Client: My target is an ester cyclase from a Caldilineaceae bacterium: MCCIELYWAAWHGHDAQALVSLYALDGVYQDPLTDKPLKGMAIGTHACTFWEALPDLRFALTETLRADGLIAVTWTLNGVCTGMWQGVPPSGRTICLPGATHFQIVQRRIRSVQSYFDVKTLLEQLDF

My starting design is a 72-residue minibinder: MDEIERALRRKGLGLLLPRVKRFFDIEDPEEKAEAAADLNELLDRVREYQKKRGGDIDELIEEIREAFRRYR

Predicted structure:
Amino acid sequence: MCCIELYWAAWHGHDAQALVSLYALDGVYQDPLTDKPLKGMAIGTHACTFWEALPDLRFALTETLRADGLIAVTWTLNGVCTGMWQGVPPSGRTICLPGATHFQIVQRRIRSVQSYFDVKTLLEQLDF
Amino acid sequence: MDEIERALRRKGLGLLLPRVKRFFDIEDPEEKAEAAADLNELLDRVREYQKKRGGDIDELIEEIREAFRRYR
């Protein structure tokens, strides 16, 4: 089973424990909304903020590039914002946010995930 | 400001940052007071939402409001 297939399945299934379990013990997650690289259950807690805002969250994957344990994926993040999102009140707006994720995989475990997206674009889509 | 930014991100409120940063950049006192009132109202909504879901951000909100009073 490919590690990144399980990664996206965990996101789409809103399964924080499954998501966290894919990381190596010292594995980290970072995106524009994180303070420092997140480890362990903090990764799951962070994902919950996305699921609360977007109950129908879906990453539509567009391009995937692989080189050994280095994987880059471009995507659009889709959903209707019906919950509070990191302090932004629910808007009822539809999100279609382009972004990318870079993975480092070592021995079938995630060593790092870095997601990239434009916060200003997200806030404009939320009408905030 | 760096402390508030890190705390907001740590508490999962990173999307509020542009409004908080904008407040500190406003020079006109009347505009600044209006922005503070709007942001305080937003923070009250966030606190109520977090309480309903078992969260507690009271300390962070007080830190932000103390910064507002200091720069009013």

How does it sit?

Consultant: The structures and binding outcomes here are all computed predictions, not measurements. On the binder's second helix, L15 nestles among target L33, W85, Q86, V88, L122 and L123, while L16 meets target G87 and F128. The third helix lies along the target loop from M84 to P89, and the first reaches target D35.

Client: Binder A36, in helix 3, has no steady target contact. Evaluate A36E: better binder, worse or equivalent?

Consultant: Better, as predicted, so this mutant becomes the baseline. The glutamate makes no steady contact either, leaving the gain unexplained.

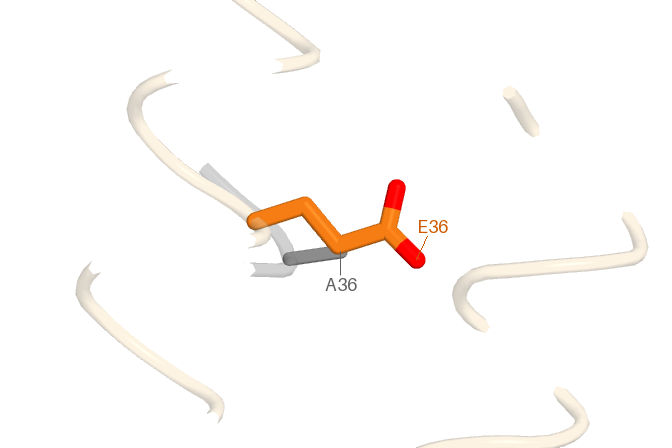
A36E, with the old side chain gray and the new orange; target residues, blue elsewhere, are too distant to draw. Throughout, dashed lines are the polar contacts of just the one model drawn; some don't hold up in repeat predictions, and the text doesn't count them.

Client: Binder R19 touches target F128, L42 touches target P89 and F128, and R53 pairs with target E52. Is binding worse or better with R19I, L42S and R53G?

Consultant: Far worse in the prediction, with no reliable placement of the binder. Losing packing and a salt bridge together may be responsible, but no single substitution can be blamed.

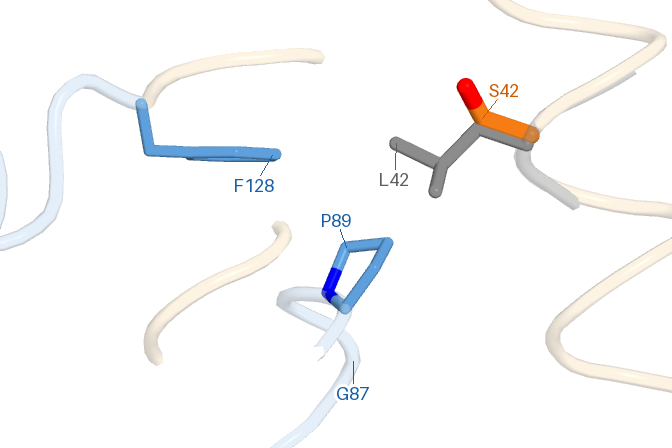
L42S, with the mutant laid onto the earlier pose, beside target G87, P89 and F128.

Client: Binder R22, in helix 2, makes no lasting target contact. Does R22F weaken or strengthen the grip?

Consultant: It weakens the predicted grip. The ring finds no steady partner, and although hydrogen bonds appear elsewhere, binder L42 loses target P89 and F128, which may outweigh them.

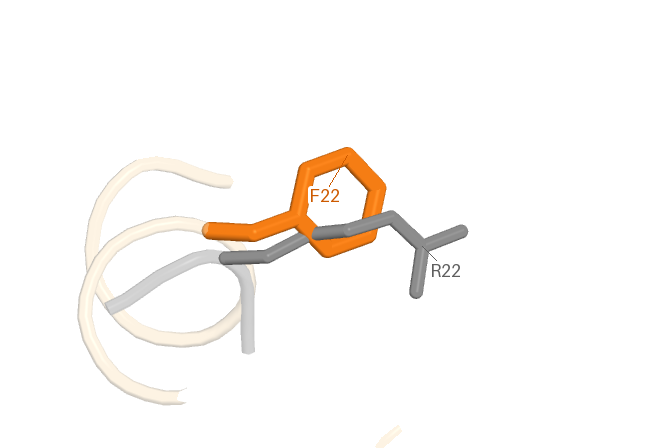
R22F, with no target residue near enough to draw.

Client: Binder R6, L13 and R45 touch target D35, Q86 and P89, respectively. How would binding shift with R6L, L13F and R45I?

Consultant: It is not expected to shift, so the baseline stays. F13 adds target M84 and G87, I45 keeps target P89, and L6 lets go. Gains and losses may cancel.

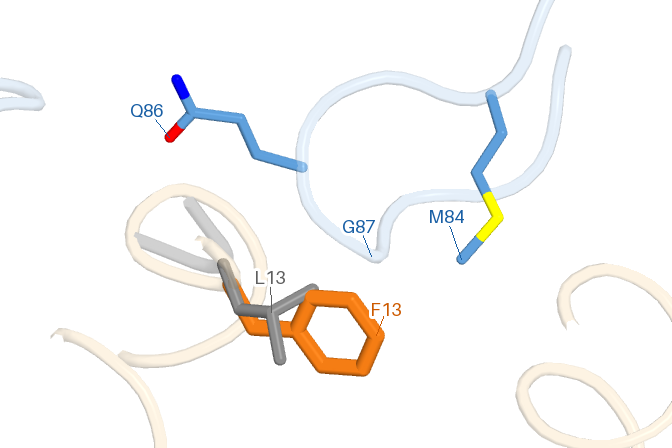
L13F beside target M84, Q86 and G87.

Client: Binder L42, in helix 3, rests against target P89 and F128. Is L42K good or bad news?

Consultant: Very good news: predicted binding rises sharply, and L42K joins the baseline. The lysine keeps only target F128, while binder R9 gains a salt bridge to target D35 and L13 reaches target G87. Lysine offers a hydrocarbon stem that serine lacks, and its charged tip may encourage a better seating than leucine allows.

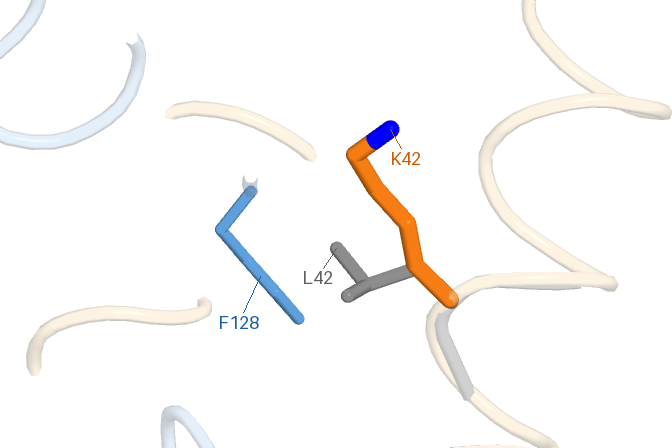
L42K beside target F128, with the old binder laid onto the new pose.

Client: Binder V46 now sits against target P89 and F128. Is the effect of V46L on affinity positive, negative or null?

Consultant: Strongly negative, as computed. Leucine touches target G87 instead, and binder R9 loses its salt bridge. The longer side chain probably fits poorly and displaces the binder.

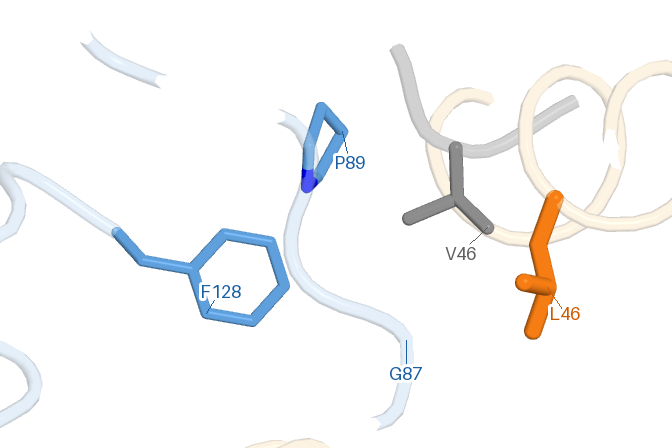
V46L beside target G87, P89 and F128.

Client: Binder L16 contacts target G87 and F128. Evaluate L16N: better, worse or equivalent?

Consultant: A far worse binder by prediction, with no dependable pose. A short polar amide is probably a poor replacement for leucine against an aromatic ring.

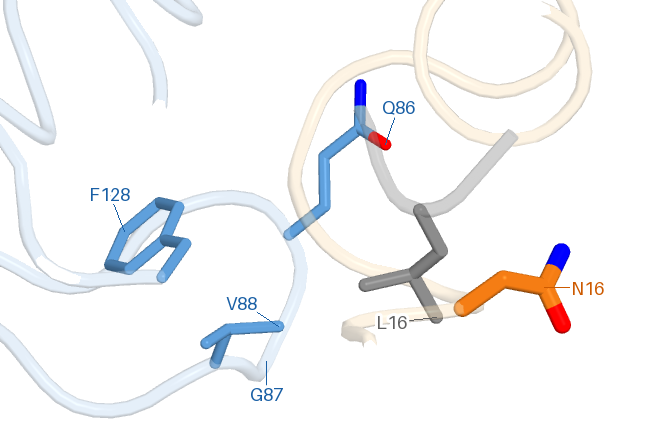
L16N with target Q86, G87, V88 and F128.

Client: Binder R45 now hydrogen-bonds to the backbone of target D127. Is binding worse or better with R45L?

Consultant: Predicted binding is worse. Leucine only grazes target P89, and its side chain cannot donate that hydrogen bond, a likely cost in this pose.

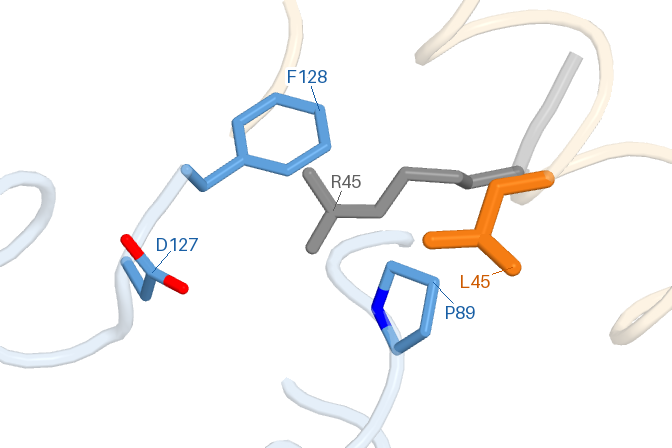
R45L beside target P89, D127 and F128.

Client: Binder G14 and R45 bond to the backbones of target Q86 and D127, respectively, and Y49 covers target M84, P89 and P90. Do G14S, R45E and Y49W weaken or strengthen the grip?

Consultant: They greatly weaken the modelled grip. S14 bonds to target L33 and Q86, but E45 merely brushes target M84 and P89, and W49 leaves the prolines, touching target G83 and M84. Binder R9's salt bridge also goes. Any of these changes could contribute.

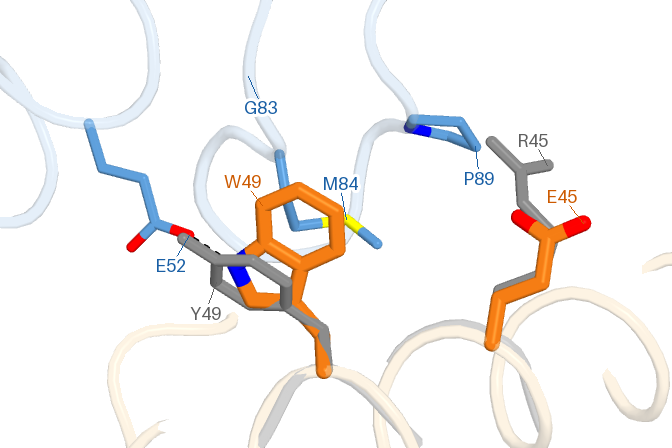
Y49W and R45E near target E52, G83, M84 and P89, with the old binder laid onto the new pose.

Client: Binder Q50 just reaches target M84. How would binding shift with Q50F?

Consultant: No real shift is predicted, so it is not kept. The ring packs against target M84, perhaps offset by binder R53 leaving that residue and G14 losing its backbone bond to target Q86.

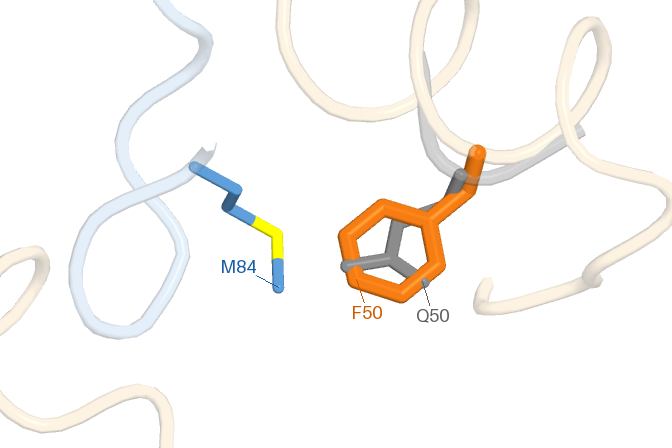
Q50F beside target M84.

Client: Binder L15 is surrounded by target L33, W85, V88, L122 and L123, with a backbone bond to target Q86. Is L15S good or bad news?

Consultant: Very bad news: predicted binding suffers heavily, and no convincing pose emerges. Serine is probably too small and polar to fill this hydrophobic pocket.

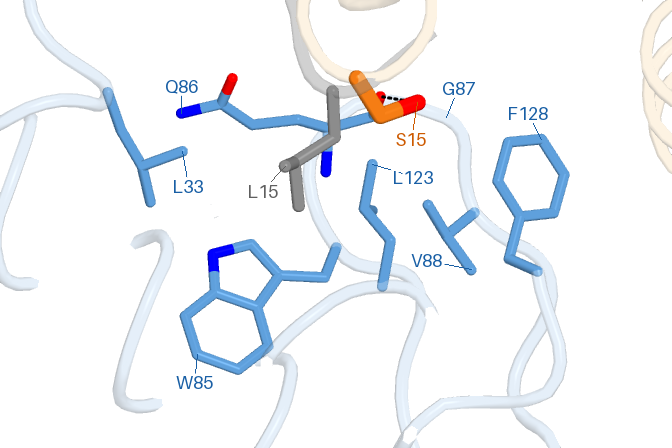
L15S with target L33, W85, Q86, G87, V88, L123 and F128.

Client: Binder P18 touches target L123, R22 has no steady partner, and Q50 grazes target M84. Is the effect of P18A, R22F and Q50F positive, negative or null?

Consultant: Positive for predicted affinity, and all three enter the baseline. F22 lies against target V119, K120 and L123, A18 skims target V119 and L123, and F50 meets target M84. Binder L16 gains a backbone bond to target Q86. Since R22F alone hurts on an earlier baseline, its ring may need P18A or L42K to reach the target helix, but no mutant isolates that.

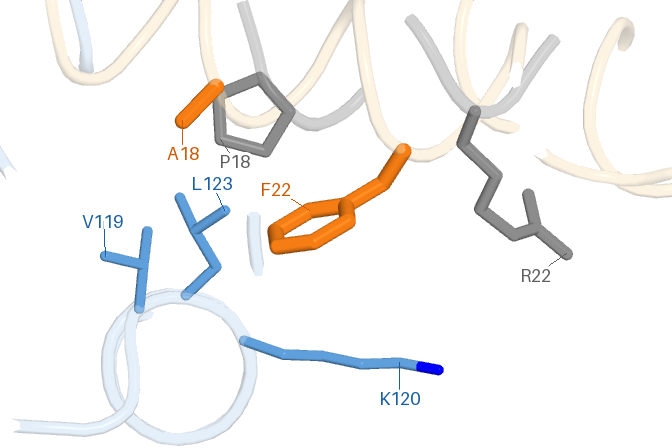
R22F and P18A beside target V119, K120 and L123.

Client: Binder Y49 still covers target M84, P89 and P90. Evaluate Y49F: better, worse or equivalent?

Consultant: Equivalent in the prediction, so tyrosine stays. Phenylalanine keeps the same contacts, suggesting that the ring matters and the hydroxyl adds little.

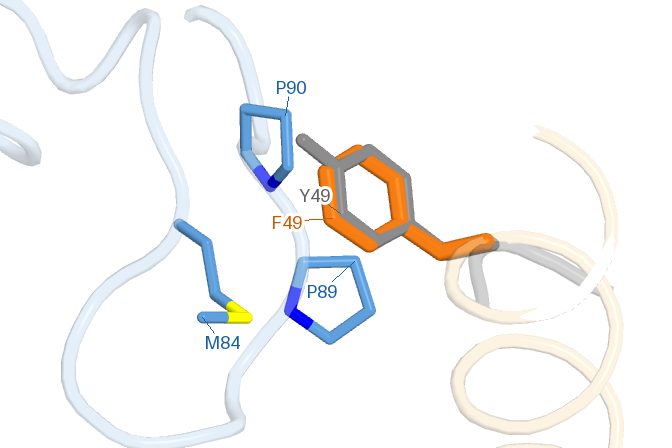
Y49F beside target M84, P89 and P90.

Client: Binder R65, in helix 4, has no steady target contact. Is binding worse or better with R65K?

Consultant: Neither; predicted binding is essentially unchanged. Lysine keeps the charge and likewise stays off the target.

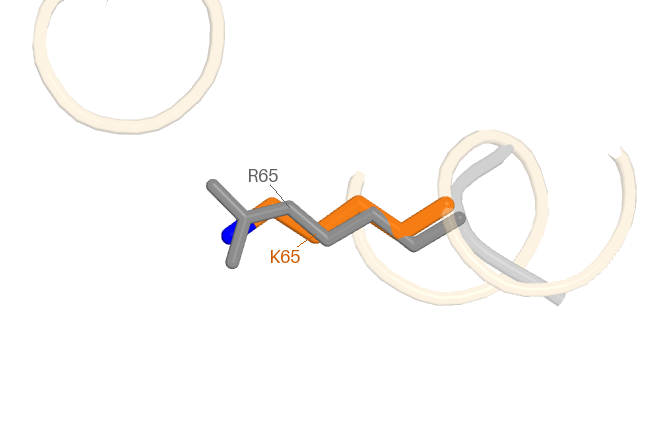
R65K, with no target residue close enough to show.

Client: Binder L13 touches target Q86 and G87, L15 fills its pocket, and L16 meets target G87 and F128. Do L13Y, L15M and L16Q weaken or strengthen the grip?

Consultant: They are predicted to weaken it severely. Yet the contacts persist, M15 adds target L33, and Q16 bonds to the backbone of target G87, so contacts alone don't explain it. Burying a polar amide against target F128 is one possible cost.

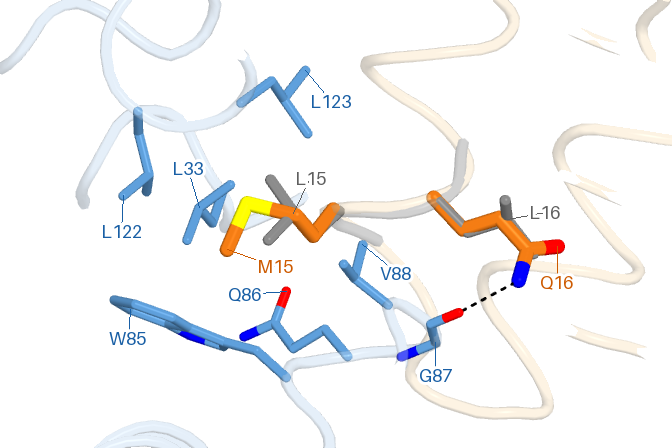
L15M and L16Q among target L33, W85, Q86, G87, V88, L122 and L123.

Client: Binder D58, in helix 4, lacks a steady target partner. How would binding shift with D58S?

Consultant: It is expected to stay level. Serine has no partner either, so this charge seems unimportant to the interface.

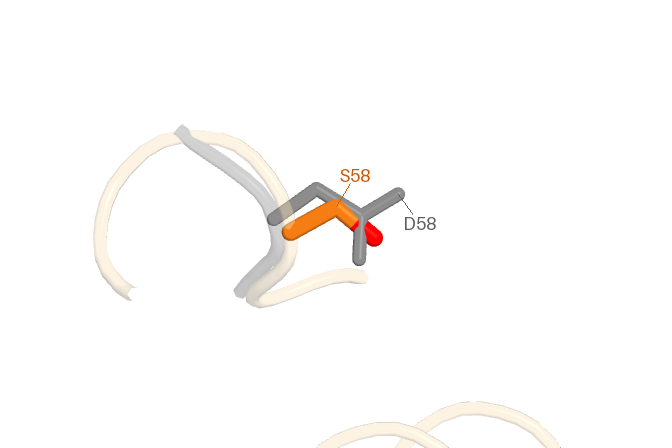
D58S, with no target residue within drawing range.

Client: Binder N40, in helix 3, makes no lasting target contact. Is N40D good or bad news?

Consultant: Neutral news for predicted binding. The aspartate also stays clear, probably leaving its charge too distant to matter.

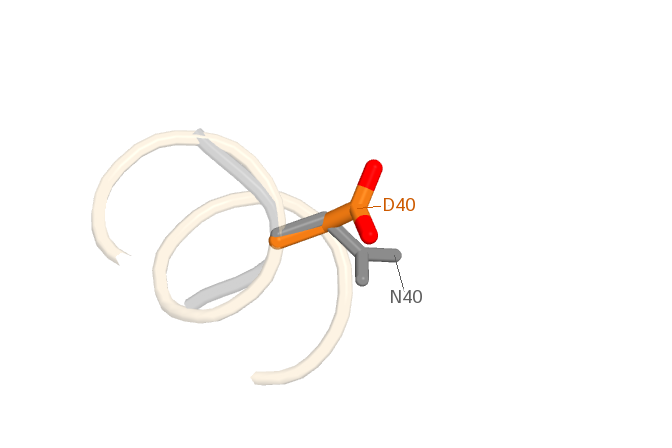
N40D, with no target residue near enough to appear.

Client: Binder R9 pairs with target D35, L16 meets target G87 and F128, and F22 covers target V119, K120 and L123. Is the effect of R9K, L16Q and F22Q positive, negative or null?

Consultant: Strongly negative for computed affinity. K9 keeps the salt bridge, and Q16 keeps its contacts and adds a hydrogen bond, but Q22 only brushes target K120 and L123. Lost aromatic packing and added polarity at binder position 16 are plausible causes that this mutant cannot separate.

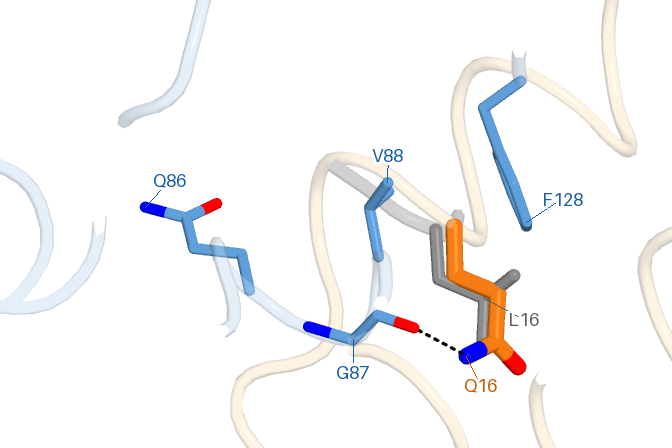
L16Q beside target Q86, G87, V88 and F128.

Client: Binder A18 lightly touches target V119 and L123. Evaluate A18L: better, worse or equivalent?

Consultant: Equivalent, as modelled, so alanine stays. Leucine packs against target L33 and V119, and binder R9 gains a bond to the backbone of target L33. The position seems to tolerate bulk without rewarding it.

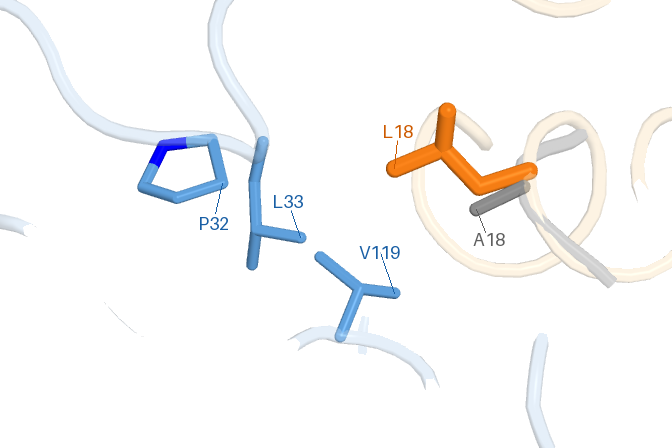
A18L beside target P32, L33 and V119.

Client: Which design is best overall?

Consultant: The one carrying P18A, R22F, A36E, L42K and Q50F, which has a confidently modelled interface and is predicted to bind far better than the start: MDEIERALRRKGLGLLLARVKFFFDIEDPEEKAEAEADLNEKLDRVREYFKKRGGDIDELIEEIREAFRRYR

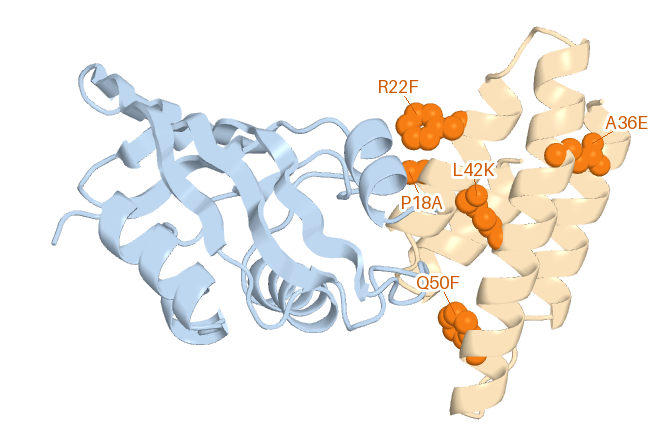
The final complex, with the target pale blue, the binder pale orange and side chains that differ from the start as orange spheres.

Client: What does this target want from a binder?

Consultant: The predictions favor a hydrophobic center on binder helix 2. L15 fills the pocket of target W85, V88, L122 and L123, L16 rests on target G87 and F128, and both bond through their backbones to target Q86. Binder F22 extends the patch to target V119 and K120, though it is favored only alongside other substitutions.

On binder helix 3, they favor lysine at 42 against target F128, arginine at 45 for the backbone of target D127, a compact valine at 46, and tyrosine or phenylalanine at 49 over target M84, P89 and P90. At the edge, binder R9 supplies a positive charge for target D35.

They argue against small polar residues at binder positions 15 and 16, and against leucine at 45 or 46. Glutamine at 16 is also suspect. Extra contacts alone, as with Q50F or A18L, are no guarantee of better predicted binding.